Mutations in a minibinder against a Penicillium BTB domain-containing protein

The target was a BTB domain-containing protein from Penicillium, or possibly one domain of it: MSDIDEDVGHTLVHFLYTGGYETISSPLDEGISDLAREYKRSVLVYHASRTWGLTDLEVLSQQKMLHLDEELPVLGILRIMRDIFSSLPTGETWLPDYIQGNLQRSLRPNDPGLGLQEFYSVIGQDHHFDNAVMKMIIEMLSIRIFSMKEQQGQSLPAN

The starting design was a 64-residue minibinder: SLLLLMQIATYLQKNSRNPELRALGERLEGAYYVLARDGDDSAAIDEAEDVAERAYAILDRIVN

A model of the two together, with the target as the first chain:
Amino acid sequence: MSDIDEDVGHTLVHFLYTGGYETISSPLDEGISDLAREYKRSVLVYHASRTWGLTDLEVLSQQKMLHLDEELPVLGILRIMRDIFSSLPTGETWLPDYIQGNLQRSLRPNDPGLGLQEFYSVIGQDHHFDNAVMKMIIEMLSIRIFSMKEQQGQSLPAN
Amino acid sequence: SLLLLMQIATYLQKNSRNPELRALGERLEGAYYVLARDGDDSAAIDEAEDVAERAYAILDRIVN
């Protein structure tokens, strides 16, 4: 069992006894930033809470994910999501919306965008996740195309 | 930027198990190259729009 599995187990057991969200530090994870480790743990706790139907823990883990995510690279977030996305219960809606929000953050107009090489490192391992992410990306393409057509329709002799 | 179009075209071609999605990726790549030479080419913009609409419909059915 990995150190991250033991950390999730601690958080889960503590919640079951107390109703609180508690974490432990592992000295074996010094090579990973505390922020990245805490974020990954919050995602795995979310997944466990959805699997076991622990609604209060679900809310606590969502709050942790939202608190921590703007400090992390979007591709790092996507790699974590790829590992758990297909094992979530049927009817999952919060996590897809959450992922799409992070993708839109990386594709803001003055952002350099997502690198091709980094995208290739995420895709090809989970077809369900890949299709969900692709659908989110196609929605963003449609917005871009609408903008391009609007510029054509509103082109006036400049100057 | 046009880079988004090429990224999506490559993604459709590389990781689609659906042959129709792969073919849509090829169409989008073609539109990208035309737009890279002439950013106001309306036929290429219409092509990209048709690809997006068809790809969305397929992916929405697969995901849901």

Every structure and every change in binding described here was predicted by computation, and none was measured.

1. We begin with Asn18Asp, in a binder loop, where the asparagine had no steady contact with the target. Predicted affinity was about the same as for the starting design, which remained the reference, the best design so far. The aspartate also found no partner, so its charge probably had little to act on.

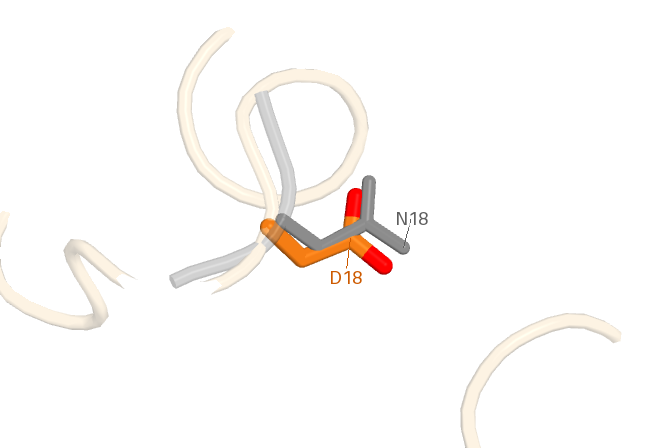
Asn18Asp, with the old binder laid onto the new pose and no target residue near enough to draw; close-ups show the old side chain in gray, the new one in orange and target residues in blue. Each close-up shows one of several predicted models, with close polar atoms joined by dashes; the text follows the consensus of the predictions, so the two can differ.

2. Lys14Arg changed a residue in the binder's first helix that lay against the target's Tyr120. Predicted affinity held steady, and the reference stayed. Arginine rested on the same tyrosine, as one might expect when one long, positive side chain replaces another.

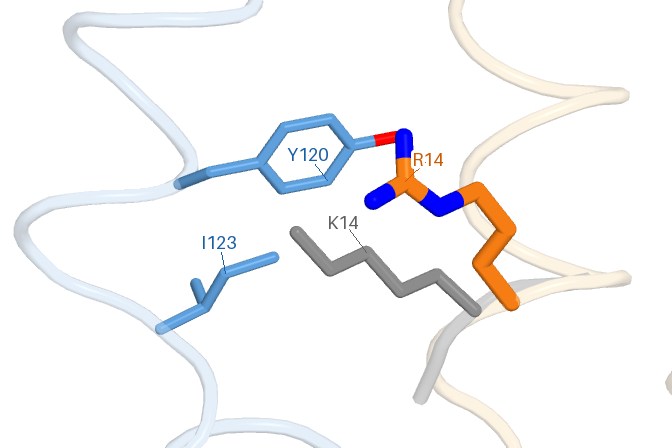
Lys14Arg, with the target's Tyr120 and Ile123.

3. In the third helix, Glu49Asp shortened a side chain that touched the target's Ile145 and formed a salt bridge with its Lys149. The variant was expected to bind about as well as the reference and was not kept. Aspartate preserved both interactions, suggesting that a shorter acid could still reach. Elsewhere, the binder's Leu4 met the target's Arg144.

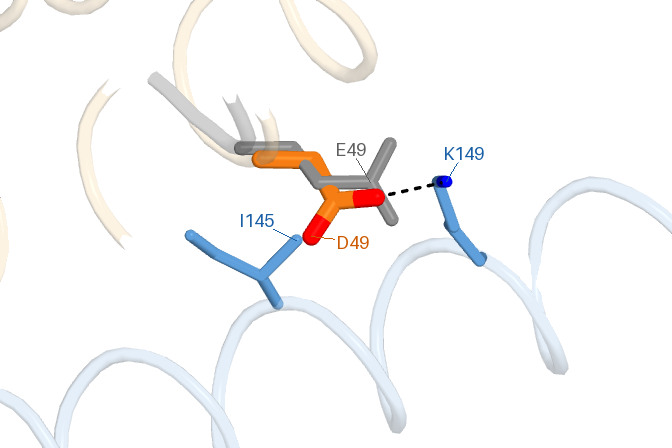
Glu49Asp, with the target's Ile145 and Lys149.

4. Tyr11Asn took an aromatic ring from the first helix, where it had packed against the target's Ile123, Met134 and Ile137. Predicted affinity barely moved, and the reference stood. Asparagine touched the target's Phe119, Tyr120 and Met134, and those contacts may have made up for the loss of the ring.

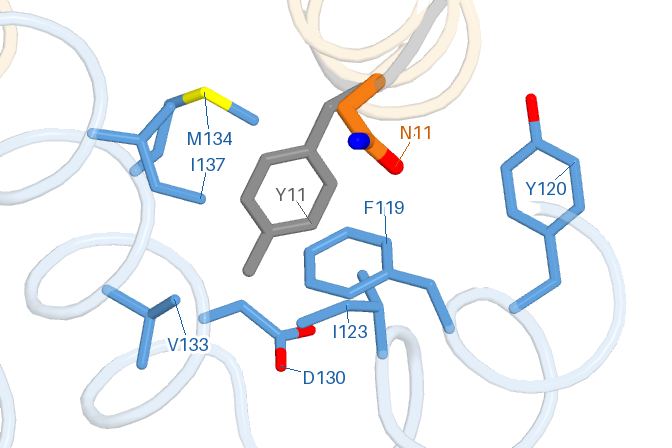
Tyr11Asn, with target residues including Phe119, Tyr120, Ile123, Met134 and Ile137.

5. Next came Gln7Asp/Lys14Asp/Leu59Val/Asp60Glu. In the first helix, Gln7 had touched the target's Leu116, and Lys14 its Tyr120. In the third, Leu59 had lain against the target's Asn131, Met134 and Lys135, while Asp60 formed a salt bridge with Lys135. Together the mutations left predicted affinity about level, and none was retained. Asp7 still touched Leu116, Asp14 hydrogen-bonded to Tyr120, Val59 traded Asn131 for the target's Ile138, and Glu60 kept the bridge. Most partners survived, which may explain the tolerance, although opposing effects could have cancelled.

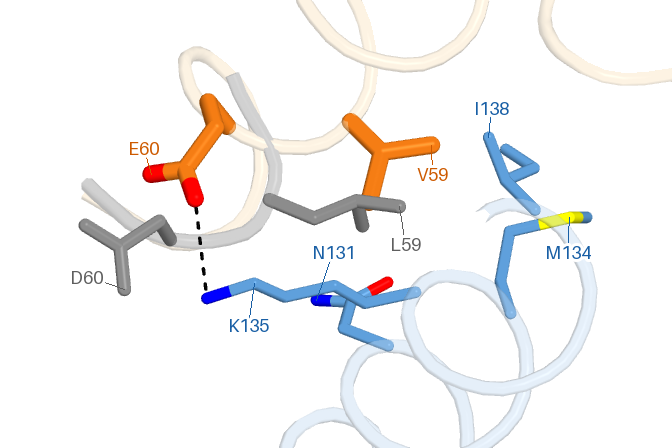
Leu59Val and Asp60Glu, with the target's Asn131, Met134, Lys135 and Ile138.

6. Thr10Leu replaced a first-helix residue that rested on the target's Tyr120. No clear change in binding was predicted, so threonine stayed. Leucine only grazed the target's Leu116 and Tyr120, and the binder's Gln7 lost touch with Leu116. The extra hydrophobic surface apparently found little to cover.

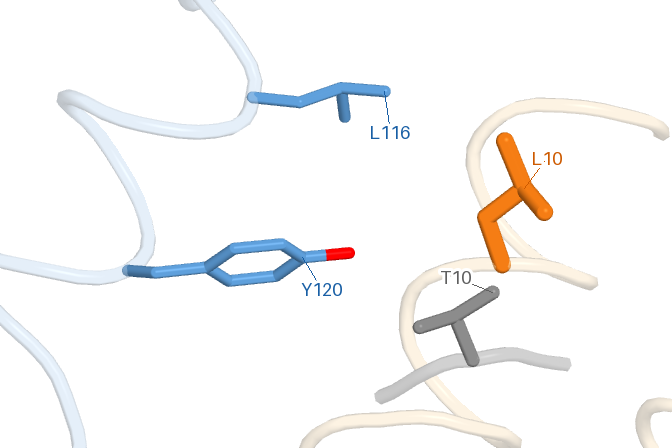
Thr10Leu, with the target's Leu116 and Tyr120.

7. Near the start of the first helix, Leu2Ile altered a residue that only brushed the target's Met148. This was expected neither to enhance nor to reduce affinity, and the reference remained. Isoleucine made glancing contact with the target's Arg144 and Met148. Rearranging a side chain of the same size seemingly brought it no closer to a snug fit.

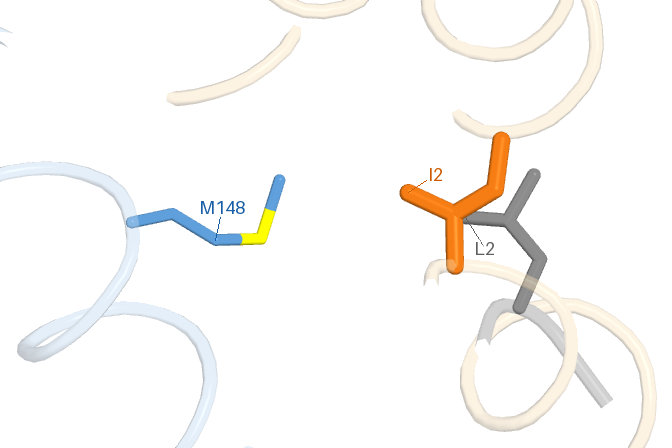
Leu2Ile, with the target's Met148.

8. Glu49Gln removed the charge from the third-helix residue that lay against the target's Ile145 and paired with its Lys149. Predicted affinity was essentially unchanged, and glutamate stayed. Glutamine kept the packing and replaced the salt bridge with a hydrogen bond to Lys149, suggesting that a neutral polar partner was enough.

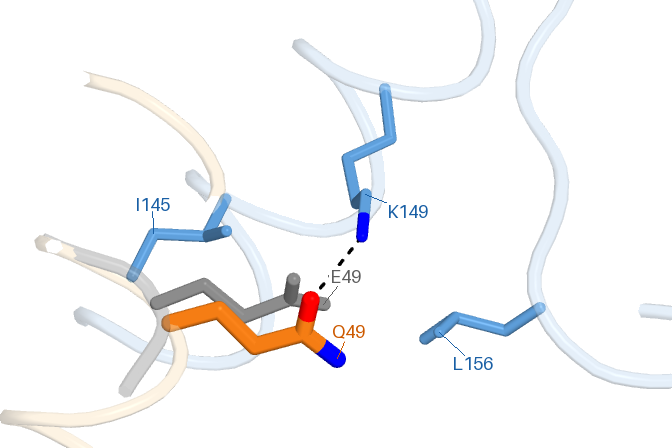
Glu49Gln, with the target's Ile145, Lys149 and Leu156.

9. Asp40Glu lengthened a binder loop residue that had a backbone hydrogen bond with the target's Gln152. The variant matched the reference in predicted affinity and was set aside. The bond persisted, presumably because a backbone interaction depends little on side-chain length.

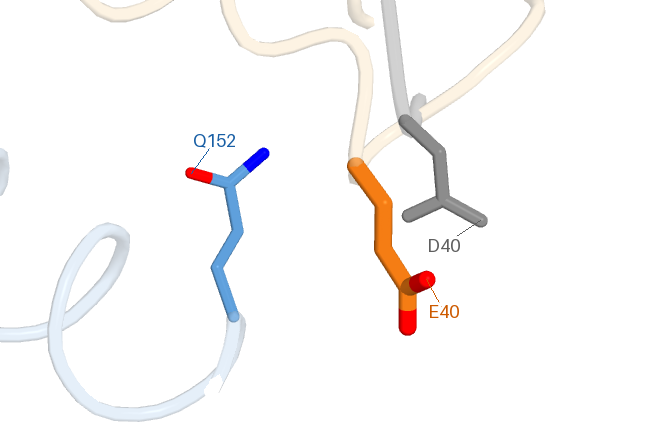
Asp40Glu, with the target's Gln152.

10. Ser42Ile/Ala48Glu/Glu49Lys/Ala52Val fell entirely within the third helix. Ser42 had skimmed the target's Gln152, Ala48 had sat against its Ile145 and Ala52 against its Leu141, and Glu49 had touched Ile145 and paired with Lys149. Predicted affinity decreased sharply, and the variant was dropped. It could not be placed on the target with confidence, so no new contacts could be described. Lysine facing Lys149 may have been repelled, and larger residues may have crowded the alanine sites, but no single mutation could be blamed.

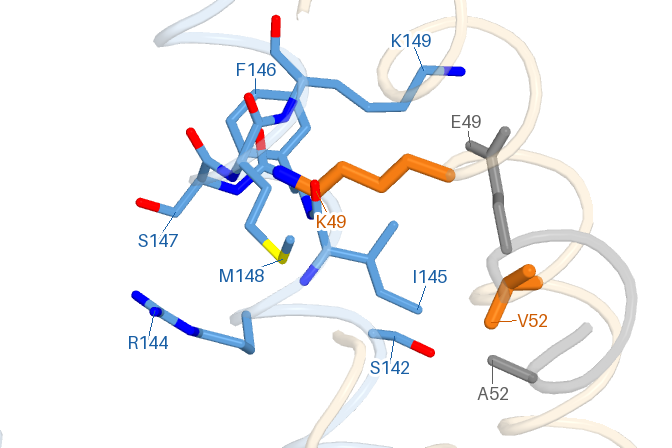
Ala52Val and Glu49Lys, with the variant laid onto the earlier design's pose and target residues including Ser142, Ile145 and Lys149.

11. Thr10Ile/Arg17Asp/Ile58Val/Val63Ser spanned the binder. Thr10 had touched the target's Tyr120, and Arg17, in a loop, had packed against and hydrogen-bonded to its His127. In the third helix, Ile58 had no steady partner, while Val63 lay against the target's Asn131, Ala132 and Lys135. The combination was predicted to diminish binding and was not kept. Ile10 reached the target's Leu116 as well as Tyr120, but Asp17 and Val58 had no lasting contacts, and Ser63 only grazed Asn131 and Lys135. The salt bridge from the binder's Asp46 to the target's Lys149 also disappeared. Thinner contact at positions 17 and 63 was a plausible cause, though neither was tested alone.

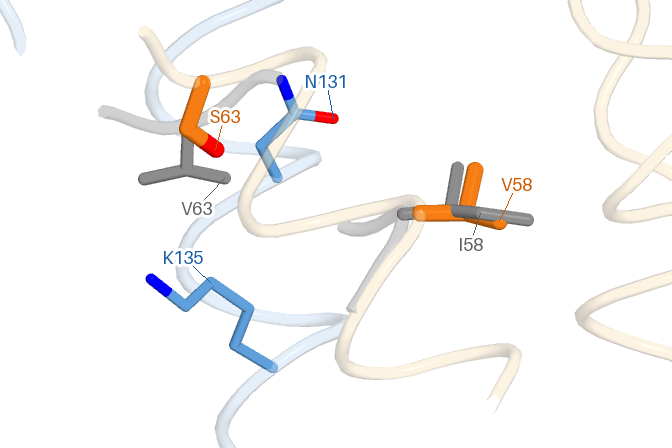
Val63Ser and Ile58Val, with the old binder laid onto the new pose, beside the target's Asn131 and Lys135.

12. In Ser1Arg/Leu12Phe/Leu28Ile/Val63Phe, the terminal Ser1 had been just within reach of the target's Arg144. Leu12 in the first helix had touched the target's Met134, Leu28 in the second its Leu141, and Val63 its Asn131, Ala132 and Lys135. This set was expected to reduce affinity greatly, and the reference stood. Arg1 brought a positive charge close to Arg144, and Ile28 scarcely reached Leu141. Phe12 moved to the target's Ile138, and Phe63 lay against its His127, His128 and Asn131. The binder's Arg17 lost its packing on His127, and Ala48 its contact with the target's Ile145. Repulsion and bulky rings may both have disturbed the fit.

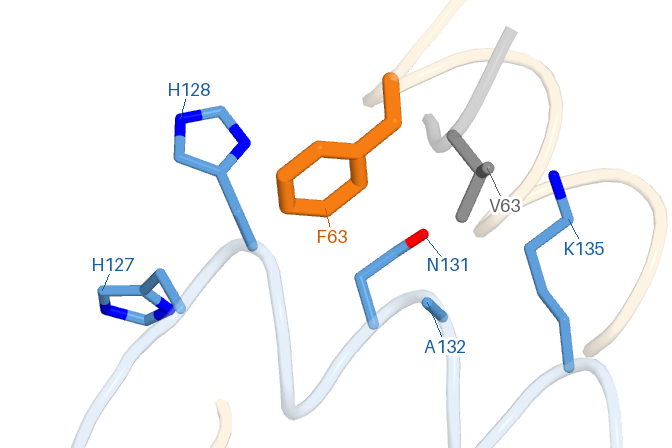
Val63Phe, with the target's His127, His128, Asn131, Ala132 and Lys135.

13. Asp41Asn neutralized a binder loop residue in faint contact with the target's Gln152. Predicted binding showed no real change, and aspartate was retained. Asparagine was just as peripheral, which probably made the charge unimportant.

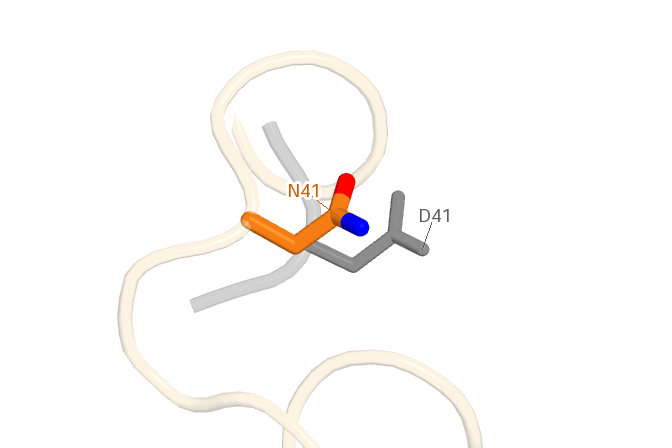
Asp41Asn, with no target residue close enough to be drawn.

14. Gln7Glu added a charge to the first-helix residue lying on the target's Leu116. Predicted affinity increased, and this variant became the reference. Glutamate still lay on Leu116, while the binder's Leu4, Asn15 and Ser16 picked up the target's Arg144, Tyr120 and Met134, respectively. The binder's Asp46 lost its salt bridge to the target's Lys149, and Tyr56 its hydrogen bond to the target's Glu139. The contacts did not clearly explain the gain, since most of these shifts had also appeared in variants with no predicted benefit.

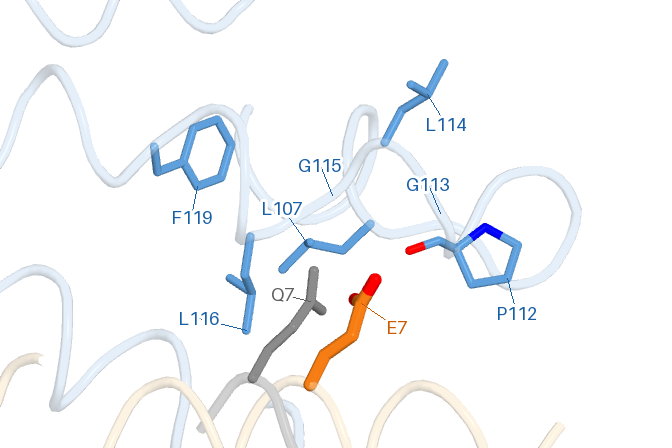
Gln7Glu, with target residues including Leu107, Leu114, Leu116 and Phe119.

15. Leu2Phe/Glu7Gln/Ile8Met/Gln13Met changed the first helix of the new reference, returning position 7 to glutamine. Leu2 had grazed the target's Arg144 and Met148, Glu7 had touched its Leu116, Ile8 had packed against its Ile137 and Leu141, and Gln13 had no steady partner. The combination was predicted to boost binding and was carried forward as the reference. The binder shifted on the target. Phe2 settled against the target's Leu141, Arg144, Ile145 and Met148, and Met8 against its Leu107, Leu116, Phe119 and Ile137. Met13 reached Met134, and Gln7 stayed on Leu116. The binder's Leu4 moved from Arg144 to Leu116, and its Leu5 gained the target's Ile137 and Met140, although Ser1 lost a backbone hydrogen bond to Arg144. A broad ring and flexible methionines probably covered this hydrophobic surface more fully, but the credit belonged to the set as a whole.

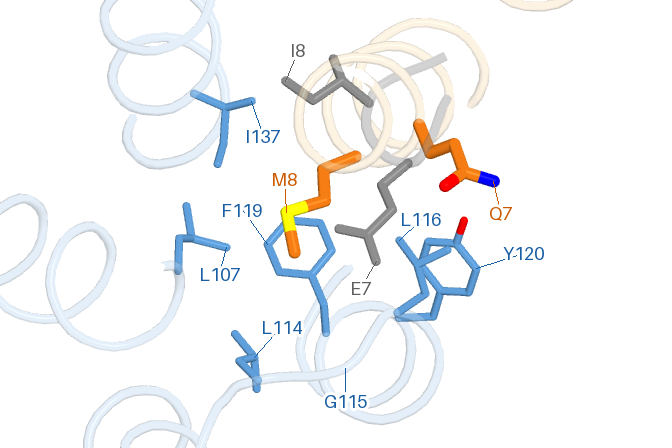
Ile8Met and Glu7Gln, with target residues including Leu107, Leu116, Phe119 and Ile137.

16. Leu59Met replaced a third-helix residue that lay against the target's Asn131, Met134 and Lys135. Predicted affinity stayed close to that of the reference, which kept its place. Methionine had the same partners, suggesting that either hydrophobic shape could fill the site.

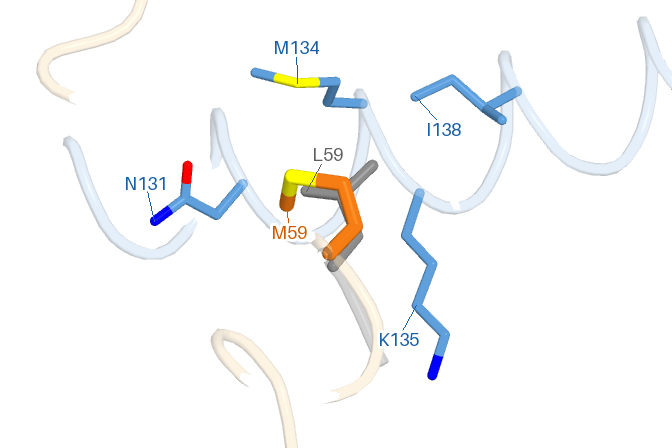
Leu59Met, with the target's Asn131, Met134, Lys135 and Ile138.

17. Then came Tyr11Trp/Ile45Asn/Ala55Trp/Asn64Trp. In the reference, Tyr11 touched the target's Tyr120 and Ile123. In the third helix, Ile45 lay against the target's Met148 and Lys149, and Ala55 against its Ile138, while the terminal Asn64 brushed its Lys135. Predicted affinity decreased steeply, and the variant was discarded. Trp11 kept the same partners, Trp55 met Lys135 and Ile138, and Trp64 met Lys135 and the target's Asn131. However, Asn45 only skimmed the target's Leu156, the binder's Tyr56 lost Lys135 and Ile138, and its Leu59 lost Asn131. Tryptophan may have displaced its neighbors while asparagine gave up hydrophobic packing, though these effects were not separated.

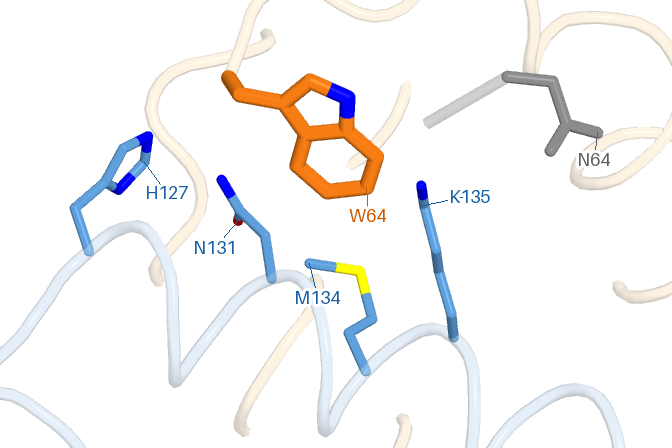
Asn64Trp, with the old binder laid onto the new pose, beside the target's His127, Asn131, Met134 and Lys135.

The best design overall was variant 15, which differed from the start by Leu2Phe/Ile8Met/Gln13Met. Its interface was modelled with confidence, and its predicted affinity was far higher than the starting design's.

Its sequence was: SFLLLMQMATYLMKNSRNPELRALGERLEGAYYVLARDGDDSAAIDEAEDVAERAYAILDRIVN

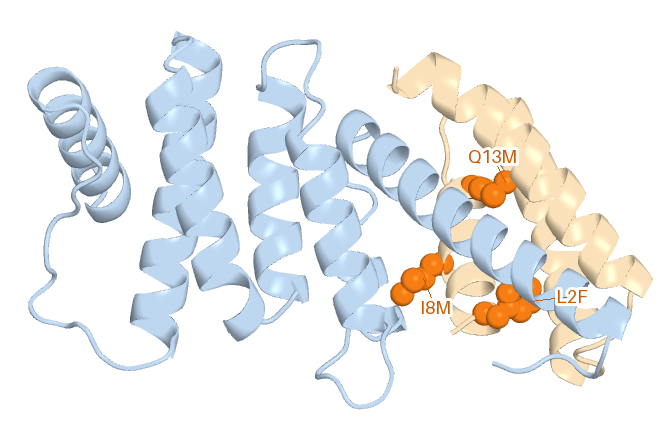
The whole final complex, with the target in pale blue, the binder in pale orange and the side chains that differ from the start as orange spheres.

So what did this target want? The predictions favored broad hydrophobic coverage by the binder's first helix. That meant an aromatic Phe2 against the target's Leu141, Ile145 and Met148, a flexible Met8 among its Leu107, Leu116, Phe119 and Ile137, and Met13 on its Met134, all introduced together. The binder's Leu4, Leu5 and Leu12 extended that surface, with Tyr11 on the target's Tyr120 and Ile123, Arg17 on its His127 and Leu28 on its Leu141.

Along the third helix, the favored design kept hydrophobic side chains at binder positions 45, 56, 59, 62 and 63, and alanines at 48, 52 and 55. The acidic Asp46 and Glu49 faced the target's Lys149, and Asp60 its Lys135. There was some latitude: position 49 accepted aspartate or glutamine, and position 59 methionine. Conservative changes at loop positions 18, 40 and 41 made little predicted difference.

The warnings all came from combined mutations, so each remained an inference. The predictions favored avoiding positive charges opposite the target's Arg144 and Lys149, bulky replacements for the third-helix alanines, and small polar residues in place of the binder's Arg17, Ile45 or Val63.